Antibody variants against a DUF721 domain-containing protein

The target is a DUF721 domain-containing protein from Bacteroidales, and the sequence used may represent a single domain. The site is a mostly helical surface with a few loop residues, mixing hydrophobic and polar side chains.

Target sequence: MSRVARKTAVSLSEAIQEYLKVAKLSAGLNTQRIFAAWDAASGAGRYTVRRFFRDGRLYITVDSSVVRSQLSFQRDVLIEKINALLAQDELFTRDDARVGIVKELILK

Starting antibody Fv: VH: QVQLVQSGAEVKKPGASVKVSCKASGYTFTKYLINWMRQAPGQGLEWMGWISAEDGFTTYADKFQGRVTFTLDTSISTAYMELSRLRSDDTAVYYCARALDDNDFALDYWGQGTLVTVSS VL: DVVMTQSPLSLPVTLGQPASISCRSSQSLVDSNGASLLHWYLQKPGQSPQLLIYLASNRASGVPDRFSGSGSGTDFTLKISRVEAEDVGVYYCMQFFYLQTTFGQGTKLEIK

Folding the sequences together gives this model.
């Protein structure tokens, strides 16, 4: 094939890279919505030191063992409330029904 | 025997601040929370927040956030509650109480209460 | 905030008769292990409150066995099997499940 076909292949590579950038930005925005839902559901935003989300697991670090104990009592309630908030969140992207639902809350 | 002894009654004008002390004895002060409550005349109990005597970490009831400060002096096993910008509806008996975390934060010992009167 | 609603607010009782006080939470207080973080206090006239029942059903040290607590989730009951004169006062339920701790309004128990 000619050099024209090779230039066309580079154009397809650029289109693929642009798609991946958009997908990555949507995932990052979803993570931010999950963290906002944590703060709203728990009322513990001012006590939360770190927030991390991966594979349906929301990891929350608080700077007090007492606050962590209180939040641990609420684990099932908080998961339900976070997912309810995300279901109503117009900024939360639902391109895949399997993505972004919090299944576990890990308190550190 | 566990005891929480609070400072004496106070009379304040609107806009002033008050600082109530709570001196603990008969237990390891640094292993417990100190909670603060108040009770307006003829009214029910109202929670104000807690401070950990272990590390000084504080939580405040939303109603008092920005007006109340809890502090400690662990060298004399004493907790303090300071309420600022006092209003007449801050007139109440203020209580300290400790929470034991093996009772899931039950308030097992209470101070005798401190009457704070805010009047023009 | 979680609202704790007590019923009745005033409870006149004849000496030696049973008494029952209800506390209802606007949201569930039960954790994934089945524990309910609800406590009961008695404030006798002119005194500080004292702990009666912790975790819905456990009597605090020194509390007579005529006091019992029951319930789970949103509905809780404090029972006194035979009311005595020293039981007079105001009974409060309290939740420590949520970060914003709240008390019920109180139930004033009186001998009639």

Every structure and every effect on binding described here is a computed estimate, presumably reasonable but never measured. Numbering is sequential along each chain. Binder residues are labelled VH or VL, and unlabelled residues belong to the target. Each variant is made from and compared with the current lead, initially the starting design, which cannot be placed reliably on the target.

1. VL A35K, in CDR-L1, has a large positive predicted effect. The Fv now adopts a defined position, although the lysine only grazes Phe73. So slight a contact does not explain the size of the gain. The edit is carried forward.

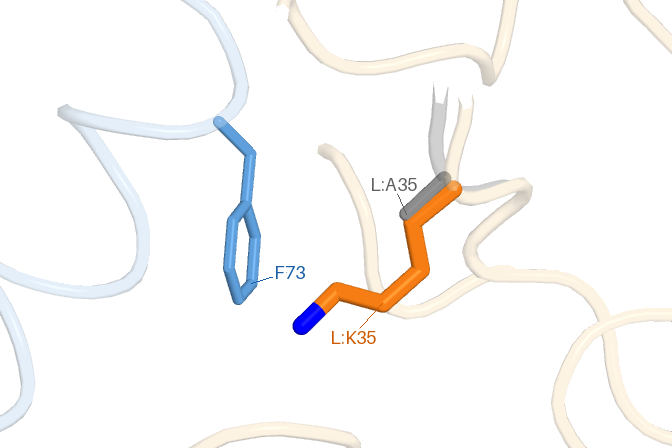
VL A35K is shown with Phe73, with the old side chain in gray, the new one in orange and the target in blue. Here and below, any dashes link polar atoms that lie close in one sampled model; the description keeps to bonds found in a majority of the models.

2. With VL F96P, in CDR-L3, the Fv is expected to be a stronger binder and becomes the current lead. The backbone hydrogen bond to Gln70 persists, and VH Asp101 gains packing against Val66. A less bulky residue may let the neighbouring loops settle more favorably.

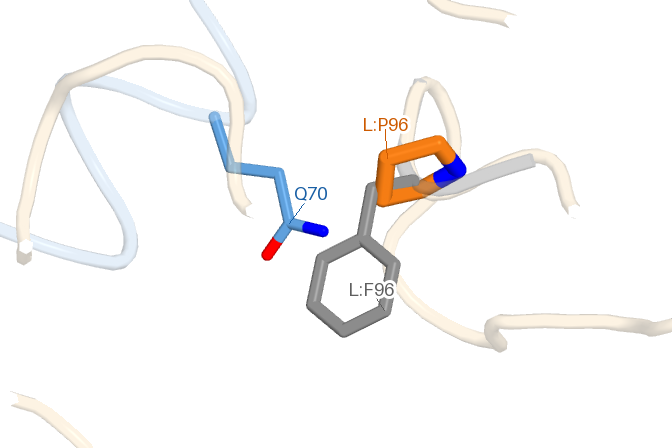
VL F96P is shown with Gln70.

3. For VL L37I, in CDR-L1, the predicted effect is positive, and the edit is kept. Both isomers rest against Phe73. Isoleucine branches closer to the backbone and may fit the ring better, though the contacts do not distinguish the two.

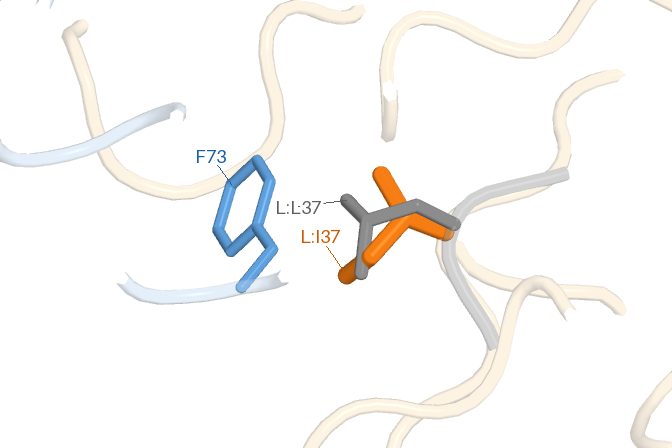
VL L37I is shown with Phe73.

4. VH F105A, in CDR-H3, is expected to give a much weaker binder. The phenylalanine lies against Val66, Gln70 and Phe73, on successive turns of a helix, whereas the alanine variant has no reliable placement. A methyl group is probably too small to span this surface.

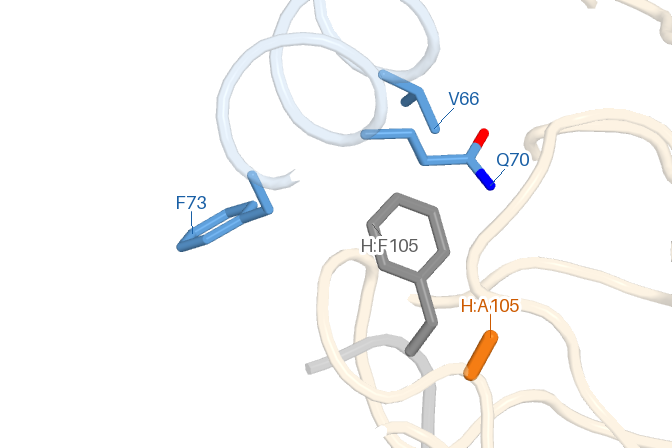
VH F105A is shown with Val66, Gln70 and Phe73.

5. VH F57L, in CDR-H2, has a strongly negative predicted effect. Phenylalanine covers Tyr47, Asp63, Ser64 and Val67, but leucine retains only Ser64. Tyr47 gains hydrogen bonds with VH Thr59 and the VH Thr58 backbone while losing its packing against VH Thr59 and VL Leu99. The new bonds apparently cannot replace a broad, flat ring.

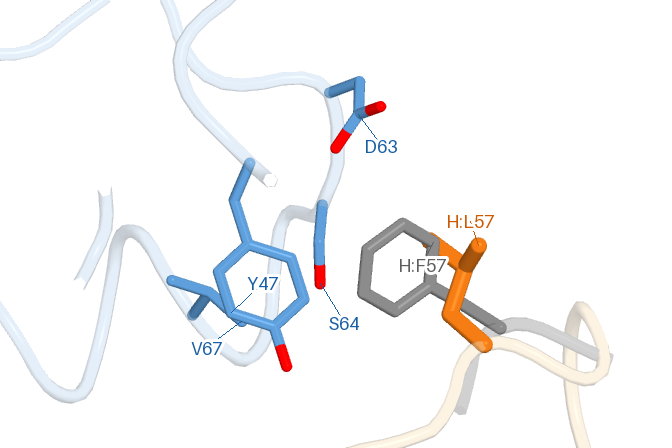
VH F57L is shown with Tyr47, Asp63, Ser64 and Val67.

6. The CDR-H3 variant VH D104S is expected to be a stronger binder and becomes the current lead. Both aspartate and serine merely brush Phe73, so direct contacts do not account for the gain. Removing a charge beside a hydrophobic patch may lower the cost of displacing water.

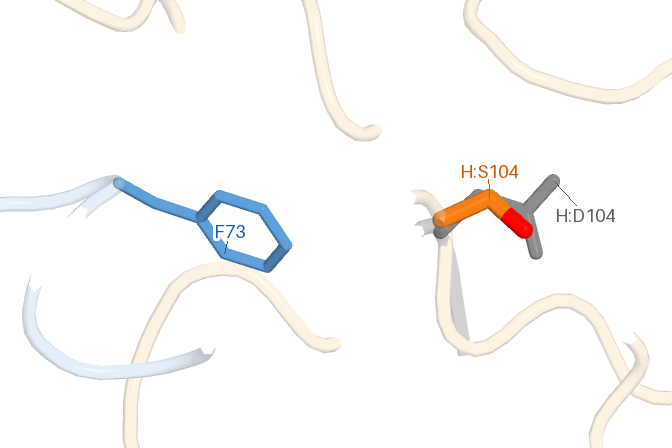
VH D104S is shown with Phe73.

7. For VH F57D, the predicted effect is negative. Aspartate gives up the ring's packing and only skims Asp63, Ser64 and Ser65. VH Thr59 trades packing for a hydrogen bond with Tyr47, VH Phe105 replaces VH Asp102 against Ser69, and VL Leu99 reaches Val67. Losing the ring is again the likely cost, though why aspartate is less damaging than leucine is unclear.

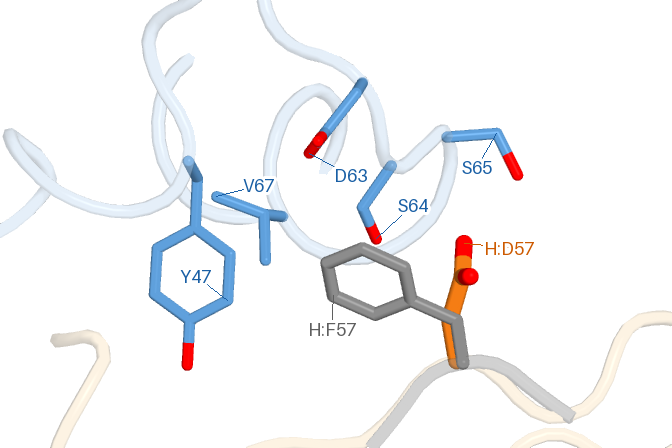
VH F57D is shown with Tyr47, Asp63, Ser64, Ser65 and Val67.

8. VL Q27E, in CDR-L1, leaves predicted binding essentially unchanged and is not kept. A hydrogen bond to Lys81 becomes a salt bridge, and VL Tyr98 picks up Val77. Charge pairs compete with water, which may explain why this one offers no clear advantage.

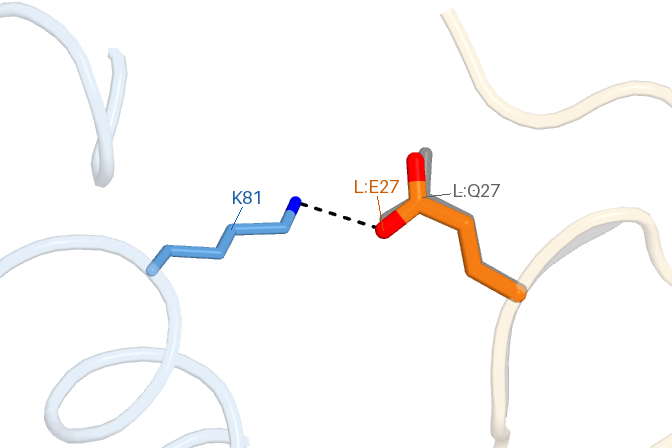
VL Q27E is shown with Lys81.

9. With VL Y98N, in CDR-L3, a much weaker binder is expected. Tyrosine leans on Gln74 and hydrogen bonds to Gln70 through its backbone; with asparagine, the position of the whole Fv becomes uncertain. Since asparagine offers the same backbone groups, the large side chain probably matters, through packing or by supporting the loop.

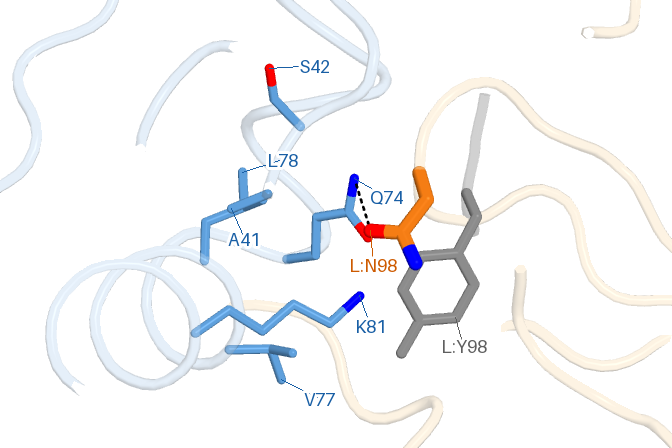
VL Y98N is shown with Ala41, Ser42, Gln74, Val77, Leu78 and Lys81.

10. VL T101R, in CDR-L3, has a negative predicted effect. Threonine scarcely reaches Gln70, whereas arginine hydrogen bonds to it. The backbone bond to Gln70 shifts from VL Tyr98 to VL Phe97, and the backbones of VL Ser32 and Phe73 form a bond. The long, charged side chain seems to disturb a more favorable arrangement.

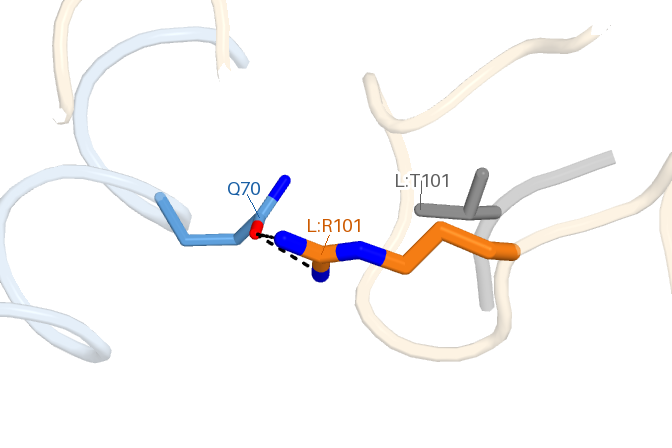
VL T101R is shown with Gln70.

11. The CDR-L3 variant VL L99V is expected to be a far weaker binder. Leucine nestles among Ala44, Tyr47, Gln70 and Leu71, while valine makes only glancing contacts. Valine is also hydrophobic but presumably too short to fill this space. A new salt bridge from VH Asp62 to Arg46 does not compensate.

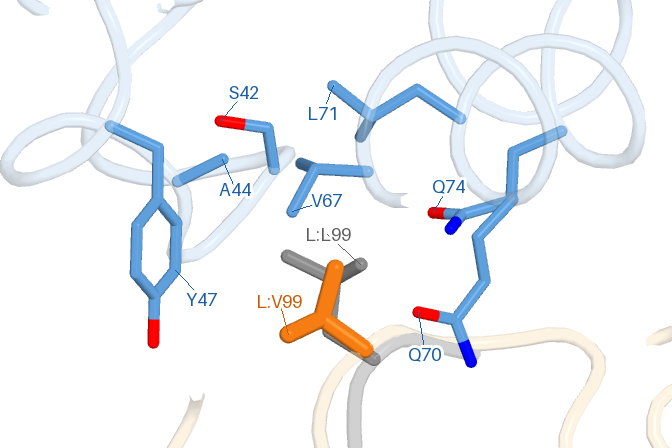
VL L99V is shown with target residues including Ala44, Tyr47, Gln70 and Leu71.

12. For VH F105S, the predicted effect is large and negative. Serine holds no lasting contact with the target, VH Asp102 loses Ser69, and VL Ile37 loses Phe73, which instead meets VH Asn103 and VL Ser32. As with alanine, a small residue appears unable to replace the ring along the helix.

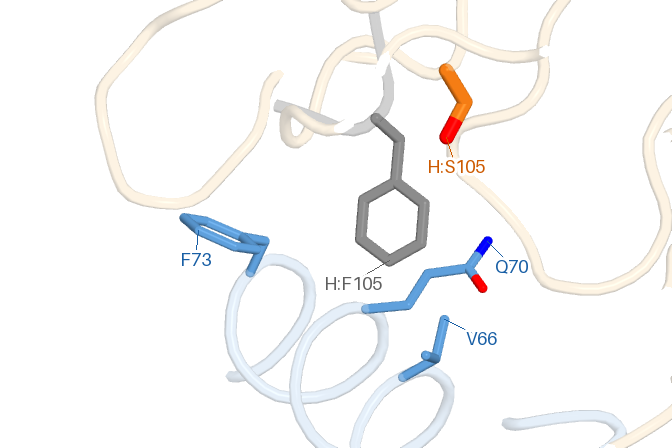
VH F105S is shown with Val66, Gln70 and Phe73.

13. VH F105Y is expected to yield a weaker binder. Tyrosine keeps the ring's contacts and adds packing and a hydrogen bond at Ser69. VH Asp102 switches to a backbone bond with Ser69, Val67 exchanges VH Phe57 for VL Leu99, and VH Thr59 loses Tyr47. Accommodating the hydroxyl may cost more than its bond returns.

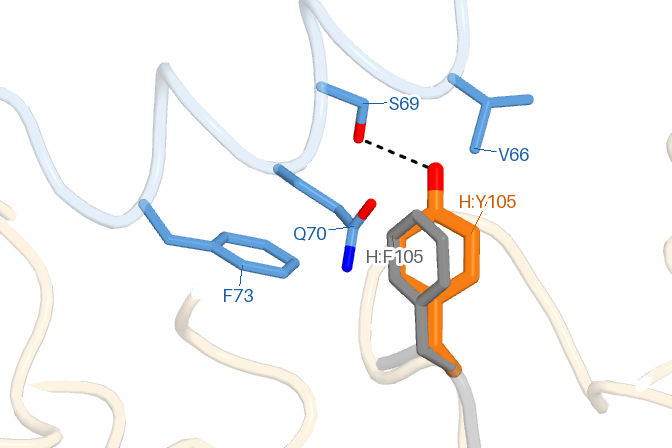
VH F105Y is shown with Val66, Ser69, Gln70 and Phe73.

14. VH T59L, in CDR-H2, has a neutral predicted effect. Either side chain sits against Tyr47, and the extra hydrophobic bulk finds no new partner. The current lead retains threonine.

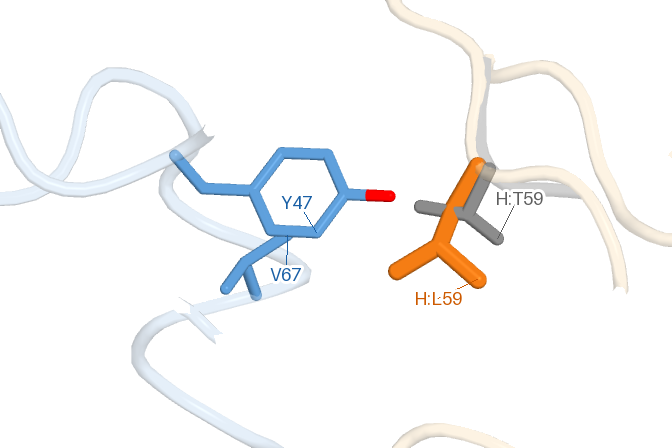
VH T59L is shown with Tyr47 and Val67.

15. With VH F105D, the predicted effect is strongly negative. The Fv binds in a different modelled orientation, where aspartate forms salt bridges with Arg50 and Lys108. A small, charged group probably suits the surface of Val66, Gln70 and Phe73 poorly, and the new charge pairs do not make up for leaving it.

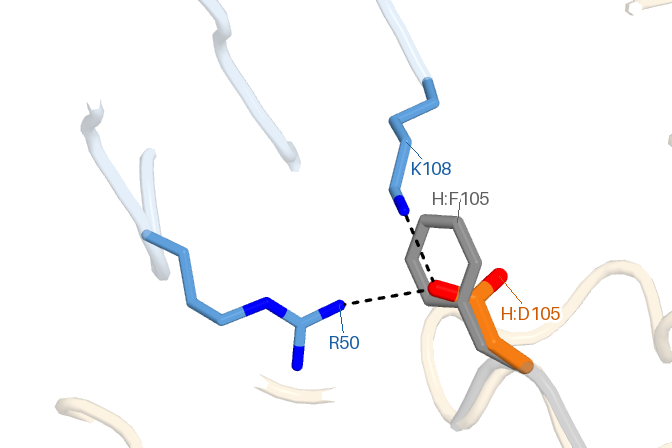
VH F105D is shown with Arg50 and Lys108, with the old binder superimposed on the new pose.

16. The CDR-H3 variant VH D102R is expected to bind about as well as the current lead and is not adopted. Aspartate packs against and hydrogen bonds to Ser69; arginine instead bonds to Ser65 and rests on Val66. The two sets of contacts appear interchangeable despite the reversed charge.

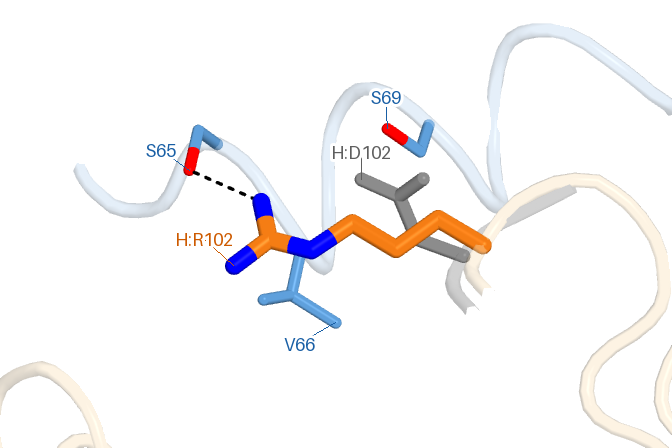
VH D102R is shown with Ser65, Val66 and Ser69.

17. For VH F57Y, the predicted effect is neutral, and phenylalanine stays. Tyrosine preserves the packing against Tyr47, Asp63, Ser64 and Val67 and adds a hydrogen bond to Asp63. Together with the leucine and aspartate variants, this suggests that the aromatic ring supplies what matters.

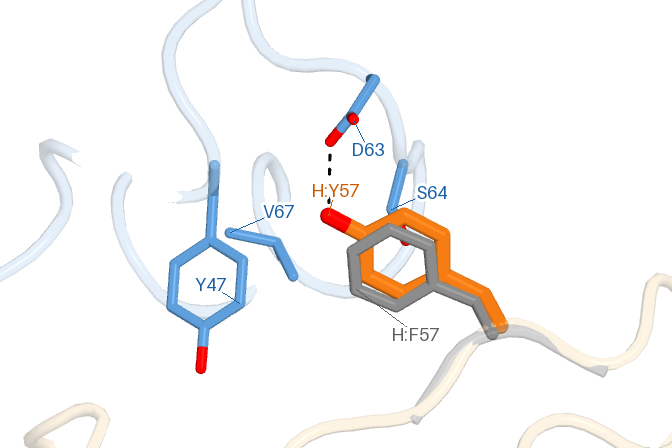
VH F57Y is shown with Tyr47, Asp63, Ser64 and Val67.

18. VL P96T makes little difference to predicted binding and is not carried forward. Threonine maintains the backbone hydrogen bond to Gln70. Proline's earlier advantage over phenylalanine therefore seems more likely to reflect its size than its rigidity.

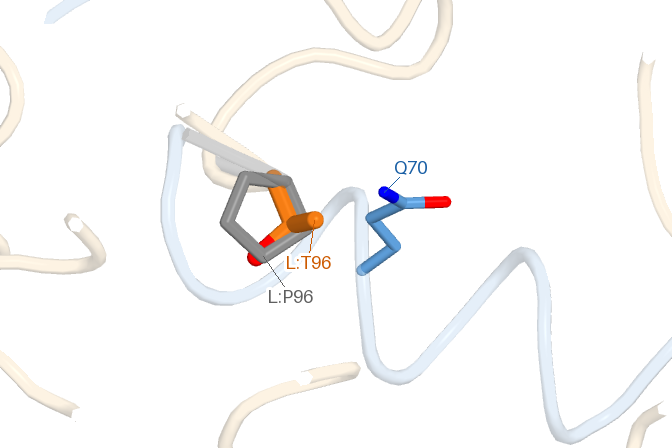
VL P96T is shown with Gln70.

The best design overall combines VL A35K, VL F96P, VL L37I and VH D104S. It is expected to be a much stronger binder than the start, and its interface is modelled with confidence.

Final Fv: VH: QVQLVQSGAEVKKPGASVKVSCKASGYTFTKYLINWMRQAPGQGLEWMGWISAEDGFTTYADKFQGRVTFTLDTSISTAYMELSRLRSDDTAVYYCARALDDNSFALDYWGQGTLVTVSS VL: DVVMTQSPLSLPVTLGQPASISCRSSQSLVDSNGKSILHWYLQKPGQSPQLLIYLASNRASGVPDRFSGSGSGTDFTLKISRVEAEDVGVYYCMQPFYLQTTFGQGTKLEIK

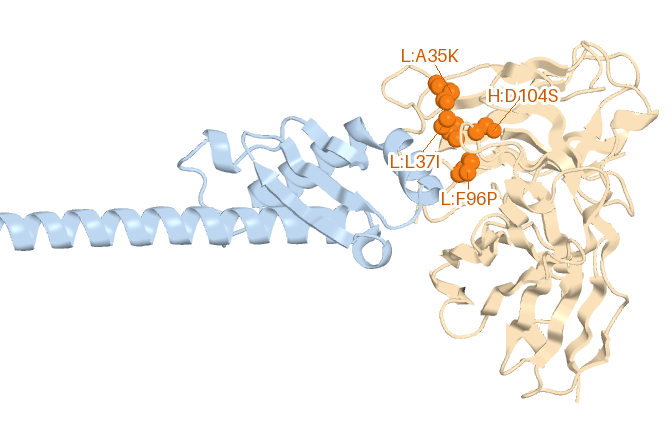
The final complex is shown with the target in pale blue, the binder in pale orange and the side chains that differ from the start as orange spheres.

The predictions favor a binder that covers this site with closely fitting aromatic and aliphatic side chains. The main requirements are phenylalanine at VH 105 across Val66, Gln70 and Phe73; phenylalanine or tyrosine at VH 57 beside Tyr47 and Val67; leucine at VL 99, long enough to reach Ala44 and Leu71; and tyrosine at VL 98 against Gln74. VH Leu33 and VH Trp50 also cover Val66, and VL Phe97 meets Phe73, Gln74 and Val77, though no variant tests these positions.

Around Phe73, the predictions prefer isoleucine at VL 37, lysine at VL 35 and serine at VH 104. Near Gln70, they favor a compact residue at VL 96 and an undisturbed set of CDR-L3 backbone hydrogen bonds. VL 27, VH 59 and VH 102 each tolerate the alternative tried. The edits to avoid are those that shrink the central side chains, replace a contacting ring with a charge, or add a hydrogen bond at the expense of the surrounding fit.